Side-chain recognition between a minibinder and a STAS domain

The target was a STAS domain-containing protein from Methylophilaceae.

Target sequence: MQIIQKEDAWHLSGDLVVKNITQVLDASKLLEMPANLQLDFAEVSEVDTSAISLILEFQRRAIQQHTQVIVLNVPDNLLSLMQLYGVETFIVRS

Starting binder sequence: SMVVRKMRKKIKEIKEIMEELLKALKETDDNDKKYLLGDLTLLAGMEAITLTERAIEKYPEYKEELEEILKEAEETVKEFEKEVEEILKKI

The two are predicted to dock like this:
């Protein structure tokens, strides 16, 4: 599974790309979103723009539940994409 | 040139991905997936624009041809944006 929950963290792994991103979204619906979700990219390999859309969807879900998403271990190329599209300020990172 | 040819190929590939994403958006009954696929469609289009803008900066000797590609990419994104927004406003 490319998304696994451990305590307050969801650990993403493998590729997060257009071809598989809706399957990752589906898998996330089986998880319980903690009040301060730590979304961890440490084990992620390849990313494209679809990783940004996934983060935005998790943020939308968190807002509806009055919780927060904090993104951890963002790969350099994903950070570059966030900056390029002007969404870096809307994504809380640590 | 090889630079211009590679850029046209990349933009064509991105457009094909946007078409597939829009089709998937229309086919799903899951509103969360509609939002995700809509965001992704438009972000892919913005990537095409940005890559072309960077190419113009890096290769000024091909500026005229790359600006044609940029204009085509911008028109494509505008068309997809209109269609995505029409679908999402109904949710």
């Amino acid at each position: 599974m490319q998304i696994i929950q451990k305590e307050d963290a969801w650990h993403l792994s493998g590729d997060l790309v257009v071809k598989n991103i809706t399957q990752v979204l589906d898998a996330s619906k089986l998880l319980e979103m903690p009040a301060n979700l730590q979304l961890d990219f440490a084990e992620v390999s390849e990313v494209d723009t679809s990783a940004i859309s996934l983060i935005l969807e998790f943020q939308r879900r968190a807002i509806q539940q009055h919780t927060q998403v904090i993104v951890l271990n963002v790969p350099d190329n994903l950070l570059s994409l966030m900056q390029l599209y002007g969404v870096e300020t809307f994504i809380v990172r640590s | 040139s090889m630079v211009v040819r590679k850029m046209r190929k990349k933009i064509k590939e991105i457009k094909e991905i946007m078409e597939e994403l829009l089709k998937a958006l229309k086919e799903t009954d899951d509103n969360d997936k509609k939002y995700l696929l809509g965001d992704l469609t438009l972000l892919a289009g913005m990537e095409a624009i940005t890559l072309t803008e960077r190419a113009i900066e890096k290769y000024p000797e091909y500026k005229e041809e790359l600006e044609e590609i940029l204009k085509e990419a911008e028109e494509t994104v505008k068309e997809f944006e209109k269609e995505v927004e029409e679908i999402l406003k109904k949710i």

All structures and binding effects described here were computed, and none was measured.

The first mutant, L36K+D39P in the binder's second helix, was predicted to bind worse than the starting design. Neither could be placed reliably on the target, so contacts offered no explanation. Proline tends to disrupt a helix and may have done so here. The starting design remained the incumbent, the best design so far.

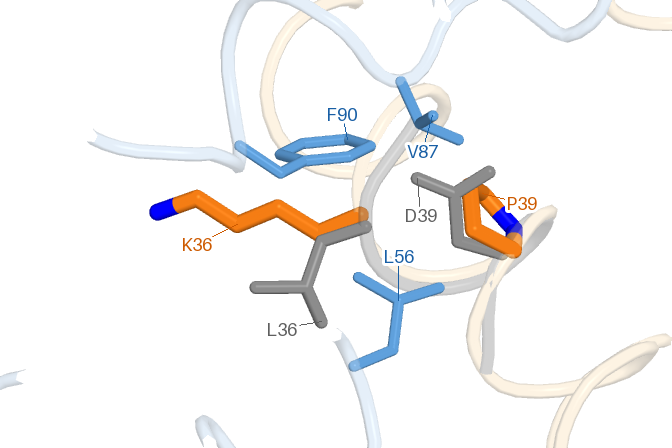
L36K+D39P near target L56, V87 and F90, with the old binder laid onto the new pose, old side chains in gray, new ones in orange and target residues in blue. Throughout, dashed lines are the polar contacts of just the one model drawn; the text counts only contacts that most of the models share.

Y35H+L36F, in the same helix, was predicted to improve binding and became the incumbent. The binder now had a defined position, with F36 against target I21, L25, S53, L54 and E57, while H35 made no consistent contact. A broad aromatic ring suits such a largely nonpolar patch, making F36 the likelier contributor, although the substitutions arrived together.

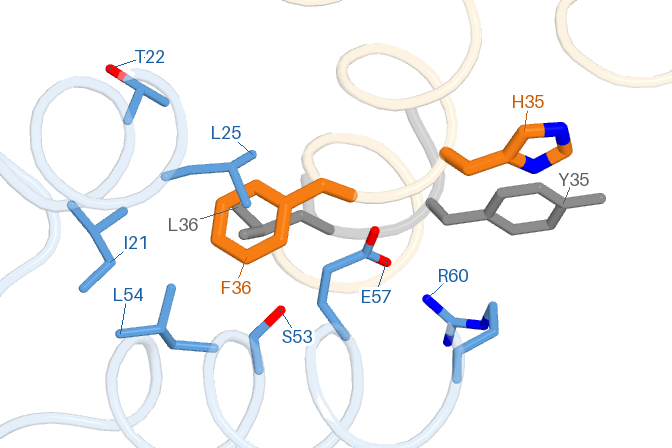
Y35H+L36F with target I21, T22, L25, S53, L54, E57 and R60.

D32W+L43Y, also in the second helix, was much less likely to bind, by the model, and was discarded. Binder D32 had only grazed target K29, whereas L43 had rested against target T49, I52 and Y85. The mutant had no reliable placement. Tyrosine may have fitted the leucine's space poorly, but the bulky tryptophan could also have interfered.

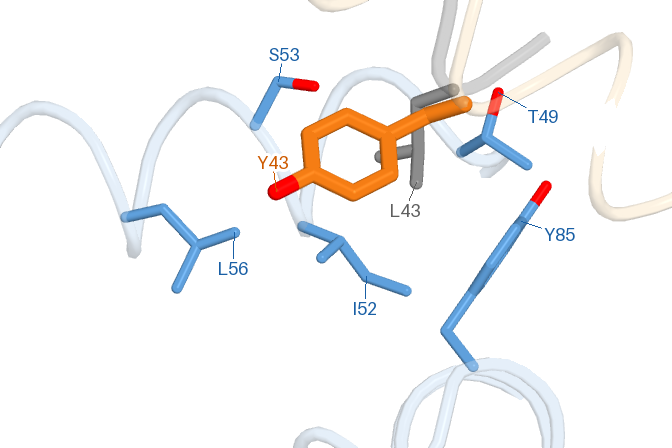
L43Y with target T49, I52, S53, L56 and Y85.

D30S+E47R was predicted to bind worse, and the incumbent stood. From a binder loop, D30 had formed a salt bridge with target K29. In the second helix, E47 had hydrogen-bonded to target T49 and Y85 and lain against the Y85 side chain. The mutant removed both acidic groups and could not be docked with confidence, leaving the responsible change unclear.

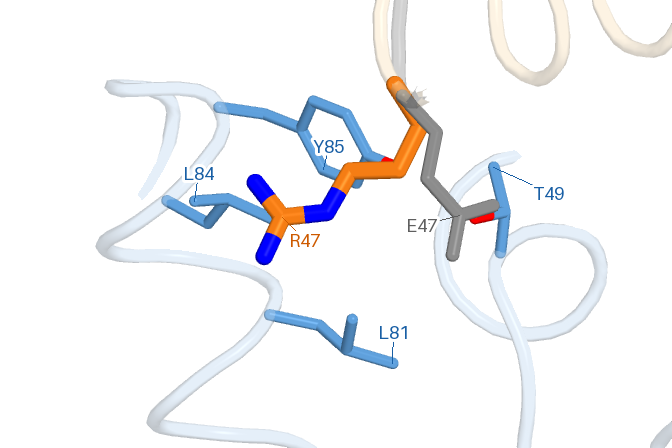
E47R, laid onto the earlier design's pose, with target T49, L81, L84 and Y85.

K33S+F36L was predicted to impair binding and was not kept. Binder K33, in the second helix, had paired with the opposite charge of target D26, which a short, neutral serine cannot do. Leucine also offers less surface than the F36 ring. Either loss might explain why the model no longer settled on a binding arrangement.

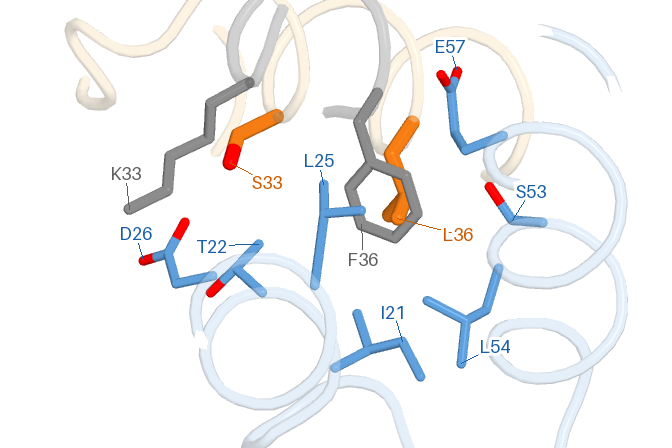
K33S+F36L with target I21, T22, L25, D26, S53, L54 and E57.

A44N+E47K was more likely to bind, by the model, and replaced the incumbent. In the second helix, N44 sat against target T49, which alanine had scarcely reached. K47 gave up the glutamate's hydrogen bonds but lay along both target L84 and Y85. Lysine's long hydrocarbon stem can cover nonpolar surface while its charge stays in water, so closer packing at either position may have outweighed the lost bonds.

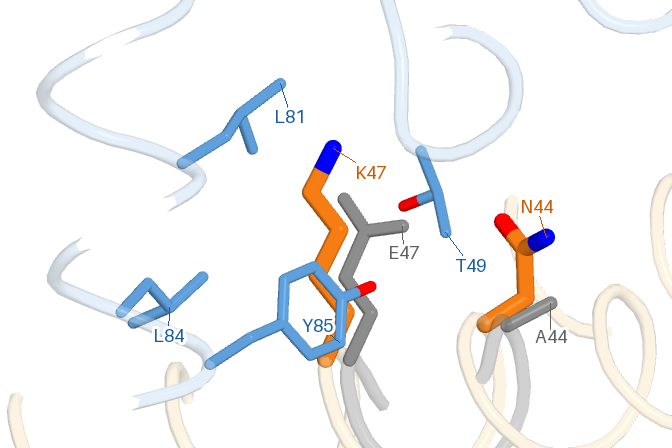
A44N+E47K with target T49, L81, L84 and Y85.

With K33Y+T50G, the binder was predicted to bind far worse, and both changes were dropped. No dependable complex emerged. Tyrosine removed the charge that had paired with target D26, and glycine removed a side chain that had touched target L84. Glycine's flexibility may also have weakened the second helix.

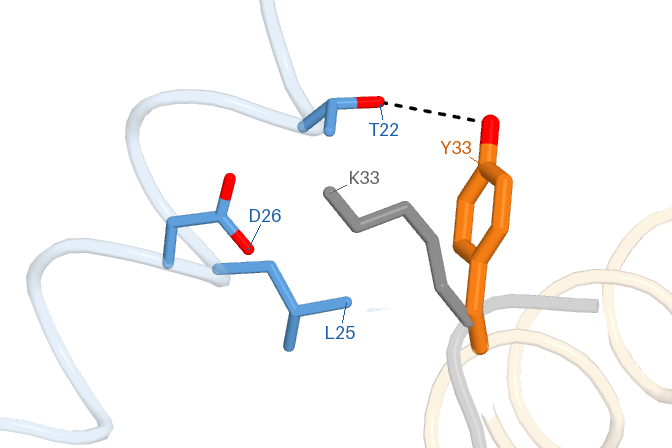
K33Y with target T22, L25 and D26.

The single substitution L40A was predicted to impair binding severely and was rejected. Binder L40, one helical turn from F36, had nestled against target T49 and S50. With alanine there, the binder lost its defined position. Those target residues are small and polar, yet the result suggested that covering them required a sizeable side chain.

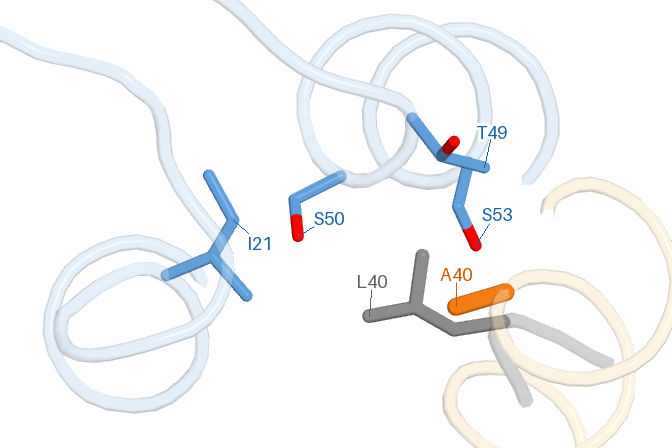
L40A with target I21, T49, S50 and S53.

L43V+N44D left the incumbent in place, being much less likely to bind, by the model. Binder L43 had contacted target T49 and Y85, with a backbone hydrogen bond to Y85, and N44 had also touched T49. The mutant's placement was uncertain. Valine is shorter than leucine and less suited to helices, while aspartate brings a charge that is costly to bury, so either could have contributed.

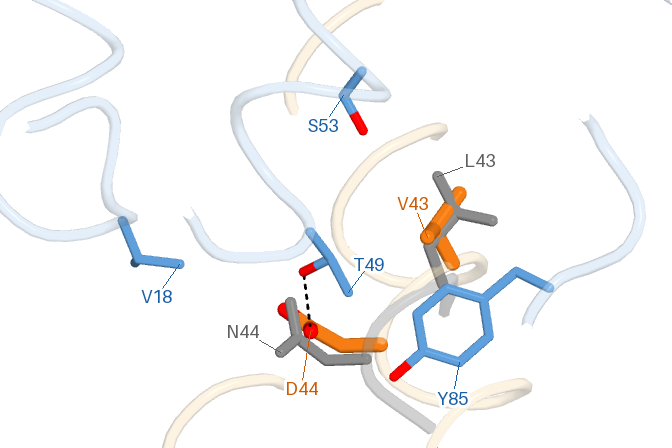
L43V+N44D with target V18, T49, S53 and Y85.

F36L on its own was predicted to bind far worse and was not adopted. Leucine still met target L25 and L54, but no longer I21, S53 or E57. Elsewhere, binder L21 lost target V18, N44 lost T49, and L43 lost its backbone bond to Y85. Binder D32 and H35 gained contact with target K29 and R60, respectively, but D32 also approached the like charge of target E57. The ring therefore appeared both to fill its patch and to set the seating of the whole binder.

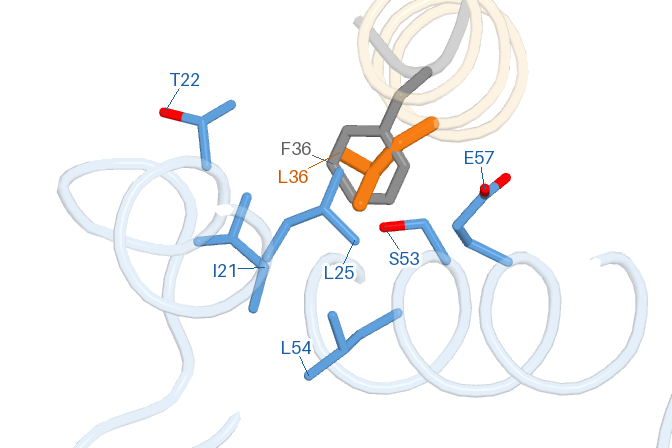
F36L with target I21, T22, L25, S53, L54 and E57.

For K47N, the prediction was a large impairment of binding, so lysine stayed. Asparagine touched and hydrogen-bonded to target Y85 but did not reach L84. Binder N44 gained a hydrogen bond to target T49, while L43 lost its contacts with T49 and Y85. The new polar bonds apparently could not make up for the lost packing.

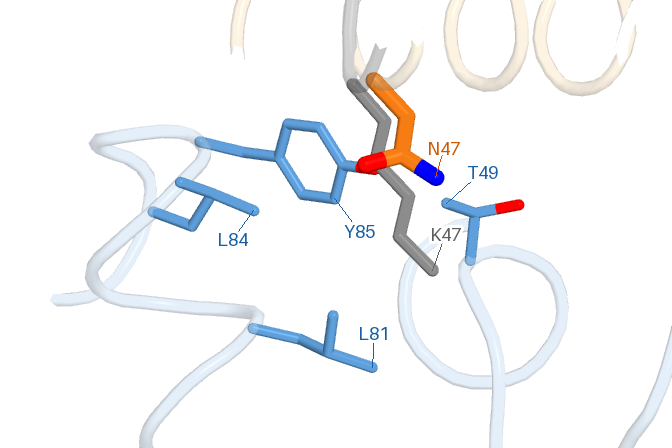
K47N with target T49, L81, L84 and Y85.

D30S+L43V was also predicted to bind much worse and was set aside. It removed the charge facing target K29 and shortened the side chain against target T49 and Y85, and no convincing complex remained. Each substitution had now appeared in different unfavorable pairs, which cast suspicion on both without isolating either.

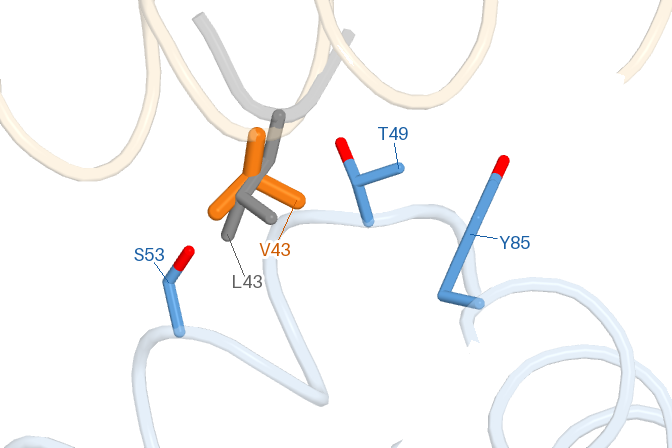
L43V with target T49, S53 and Y85.

T50V was predicted to bind better and became the incumbent. Both the old and new binder residues lay against target L84. Valine has nearly the shape of threonine, with a methyl group in place of the hydroxyl. The gain thus probably came from a better chemical match to a leucine side chain, which offers no hydrogen-bonding partner.

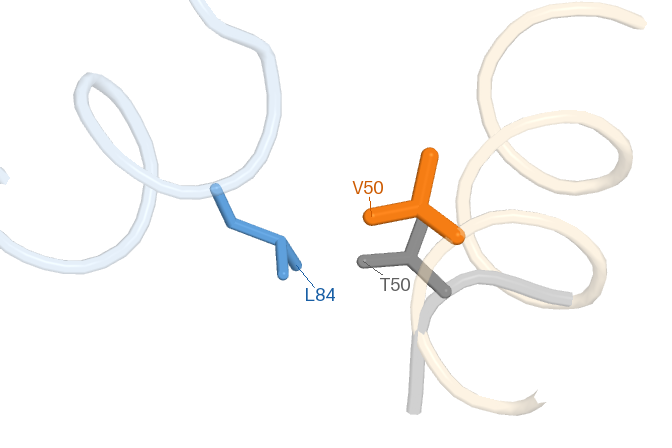
T50V with target L84.

K47E+V77A was far less likely to bind, by the model, and was not carried forward. Glutamate recovered its hydrogen bonds to target T49 and Y85 but lost L84, and binder L37 parted from target T22. Binder D30 moved away from the like charge of target D26, which did not rescue the mutant. The trade at position 47 echoed K47N, although V77A, in the third helix and without steady target contact, may have loosened the binder's own fold.

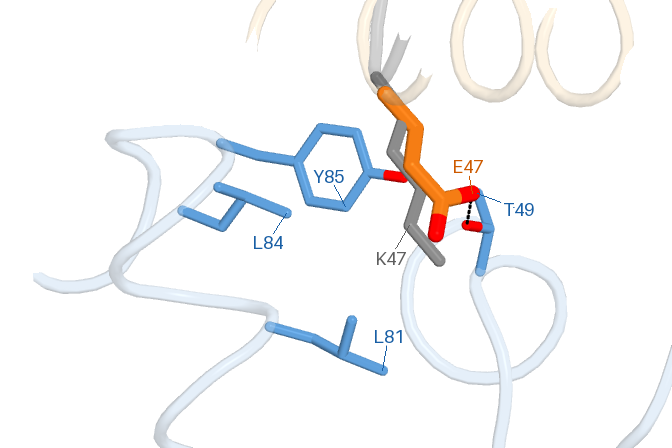
K47E with target T49, L81, L84 and Y85.

D39A was predicted to impair binding, so aspartate was retained. Neither side chain at this position in the second helix held a lasting contact with the target, and the contacts did not explain the result.

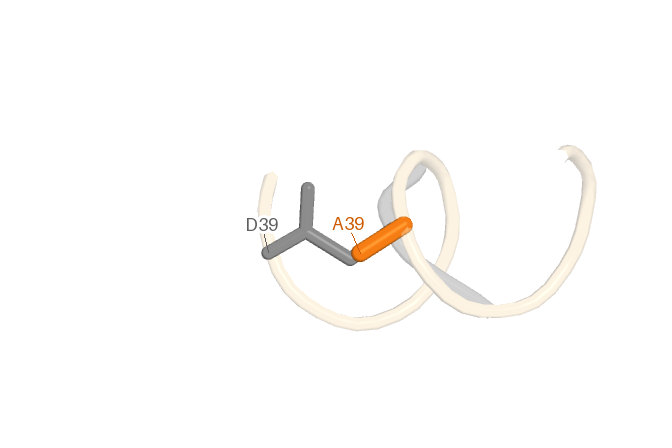
D39A, with no target residue close enough to be drawn.

K33H+F36V was predicted to bind far worse and was abandoned. Binder K33 had touched target T22 as well as pairing with D26, and histidine is shorter and usually neutral. Valine could hardly span the patch that F36 had covered. The loss of a reliable placement agreed with the earlier cost of shrinking position 36, though histidine may have shared in it.

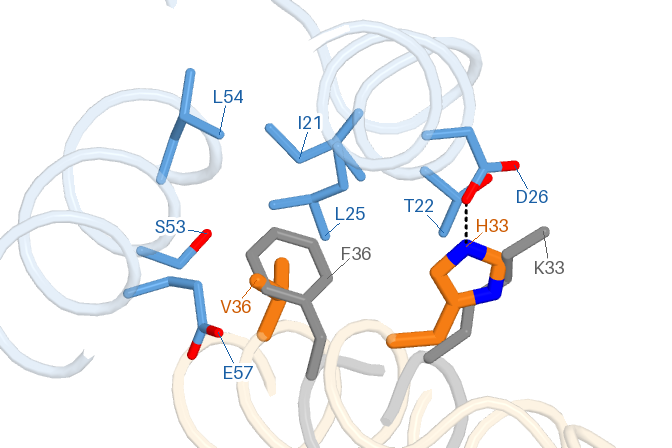
K33H+F36V with target I21, T22, L25, D26, S53, L54 and E57.

M46L+E64K was predicted to improve binding and took over as the incumbent. In the second helix, L46 settled against target Y85, where methionine had made no steady contact, although binder K33 lost its contact with target T22. Position 64, in the third helix, had no persistent target contact before or after. Extra nonpolar cover for the tyrosine ring was a plausible cause, but an effect of the charge reversal could not be excluded.

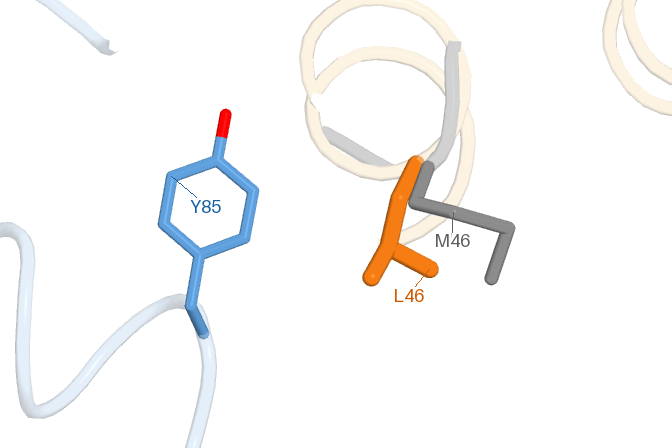
M46L with target Y85.

L40V+K47R was much less likely to bind, by the model, and the incumbent was unchanged. Binder L40 had lain against target T49, S50 and S53, and K47 against L84 and Y85. The mutant could not be positioned confidently. Shortening L40 recalled the cost of L40A, while arginine kept the positive charge but added a broad tip that may have fitted poorly.

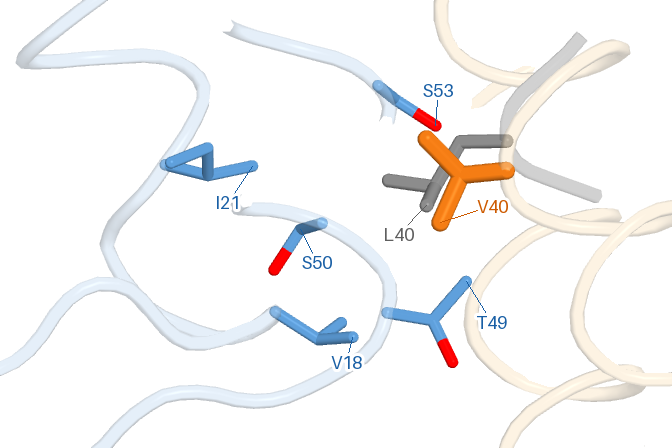
L40V with target V18, I21, T49, S50 and S53.

The best design overall carried Y35H+L36F+A44N+M46L+E47K+T50V+E64K. It was predicted to bind far better than the starting design, with a confidently modelled interface.

Final binder sequence: SMVVRKMRKKIKEIKEIMEELLKALKETDDNDKKHFLGDLTLLNGLKAIVLTERAIEKYPEYKKELEEILKEAEETVKEFEKEVEEILKKI

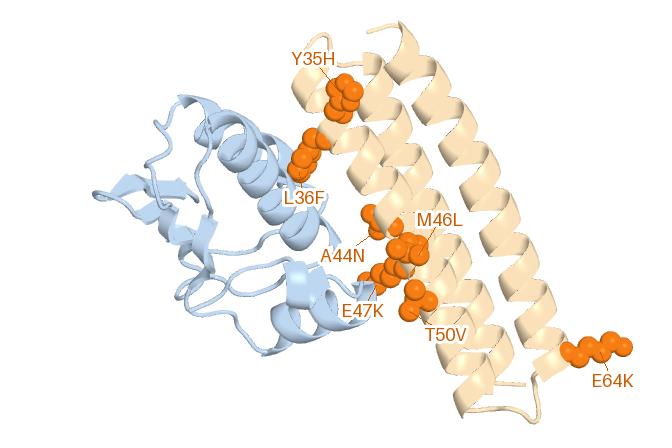
The final complex, with the target in pale blue, the binder in pale orange and side chains that differ from the start as orange spheres.

For this target, the predictions favored a largely nonpolar face along the binder's second helix. The clearest preferences, each supported by a single substitution, were phenylalanine at 36 against target I21, L25, S53, L54 and E57, leucine at 40 over target T49, S50 and S53, lysine at 47 along target L84 and Y85, and valine at 50 against target L84. Aspartate at 39 was also preferred to alanine, for no evident interfacial reason.

Paired substitutions gave weaker support to leucines at 43 and 46 around target Y85, asparagine at 44 beside target T49, and the salt bridges from binder D30 to target K29 and binder K33 to target D26. The remaining contacts were never varied: binder I17 and L21 on target V18, L37 on target T22, and L51 and R54 on target L84.

The predictions disfavored smaller side chains at 36 and 40, and shorter polar residues at 47 that gained hydrogen bonds at the expense of packing. Tyrosine or valine at 43, arginine at 47, and loss of the charges at 30 or 33 appeared only in unfavorable pairs and called for caution.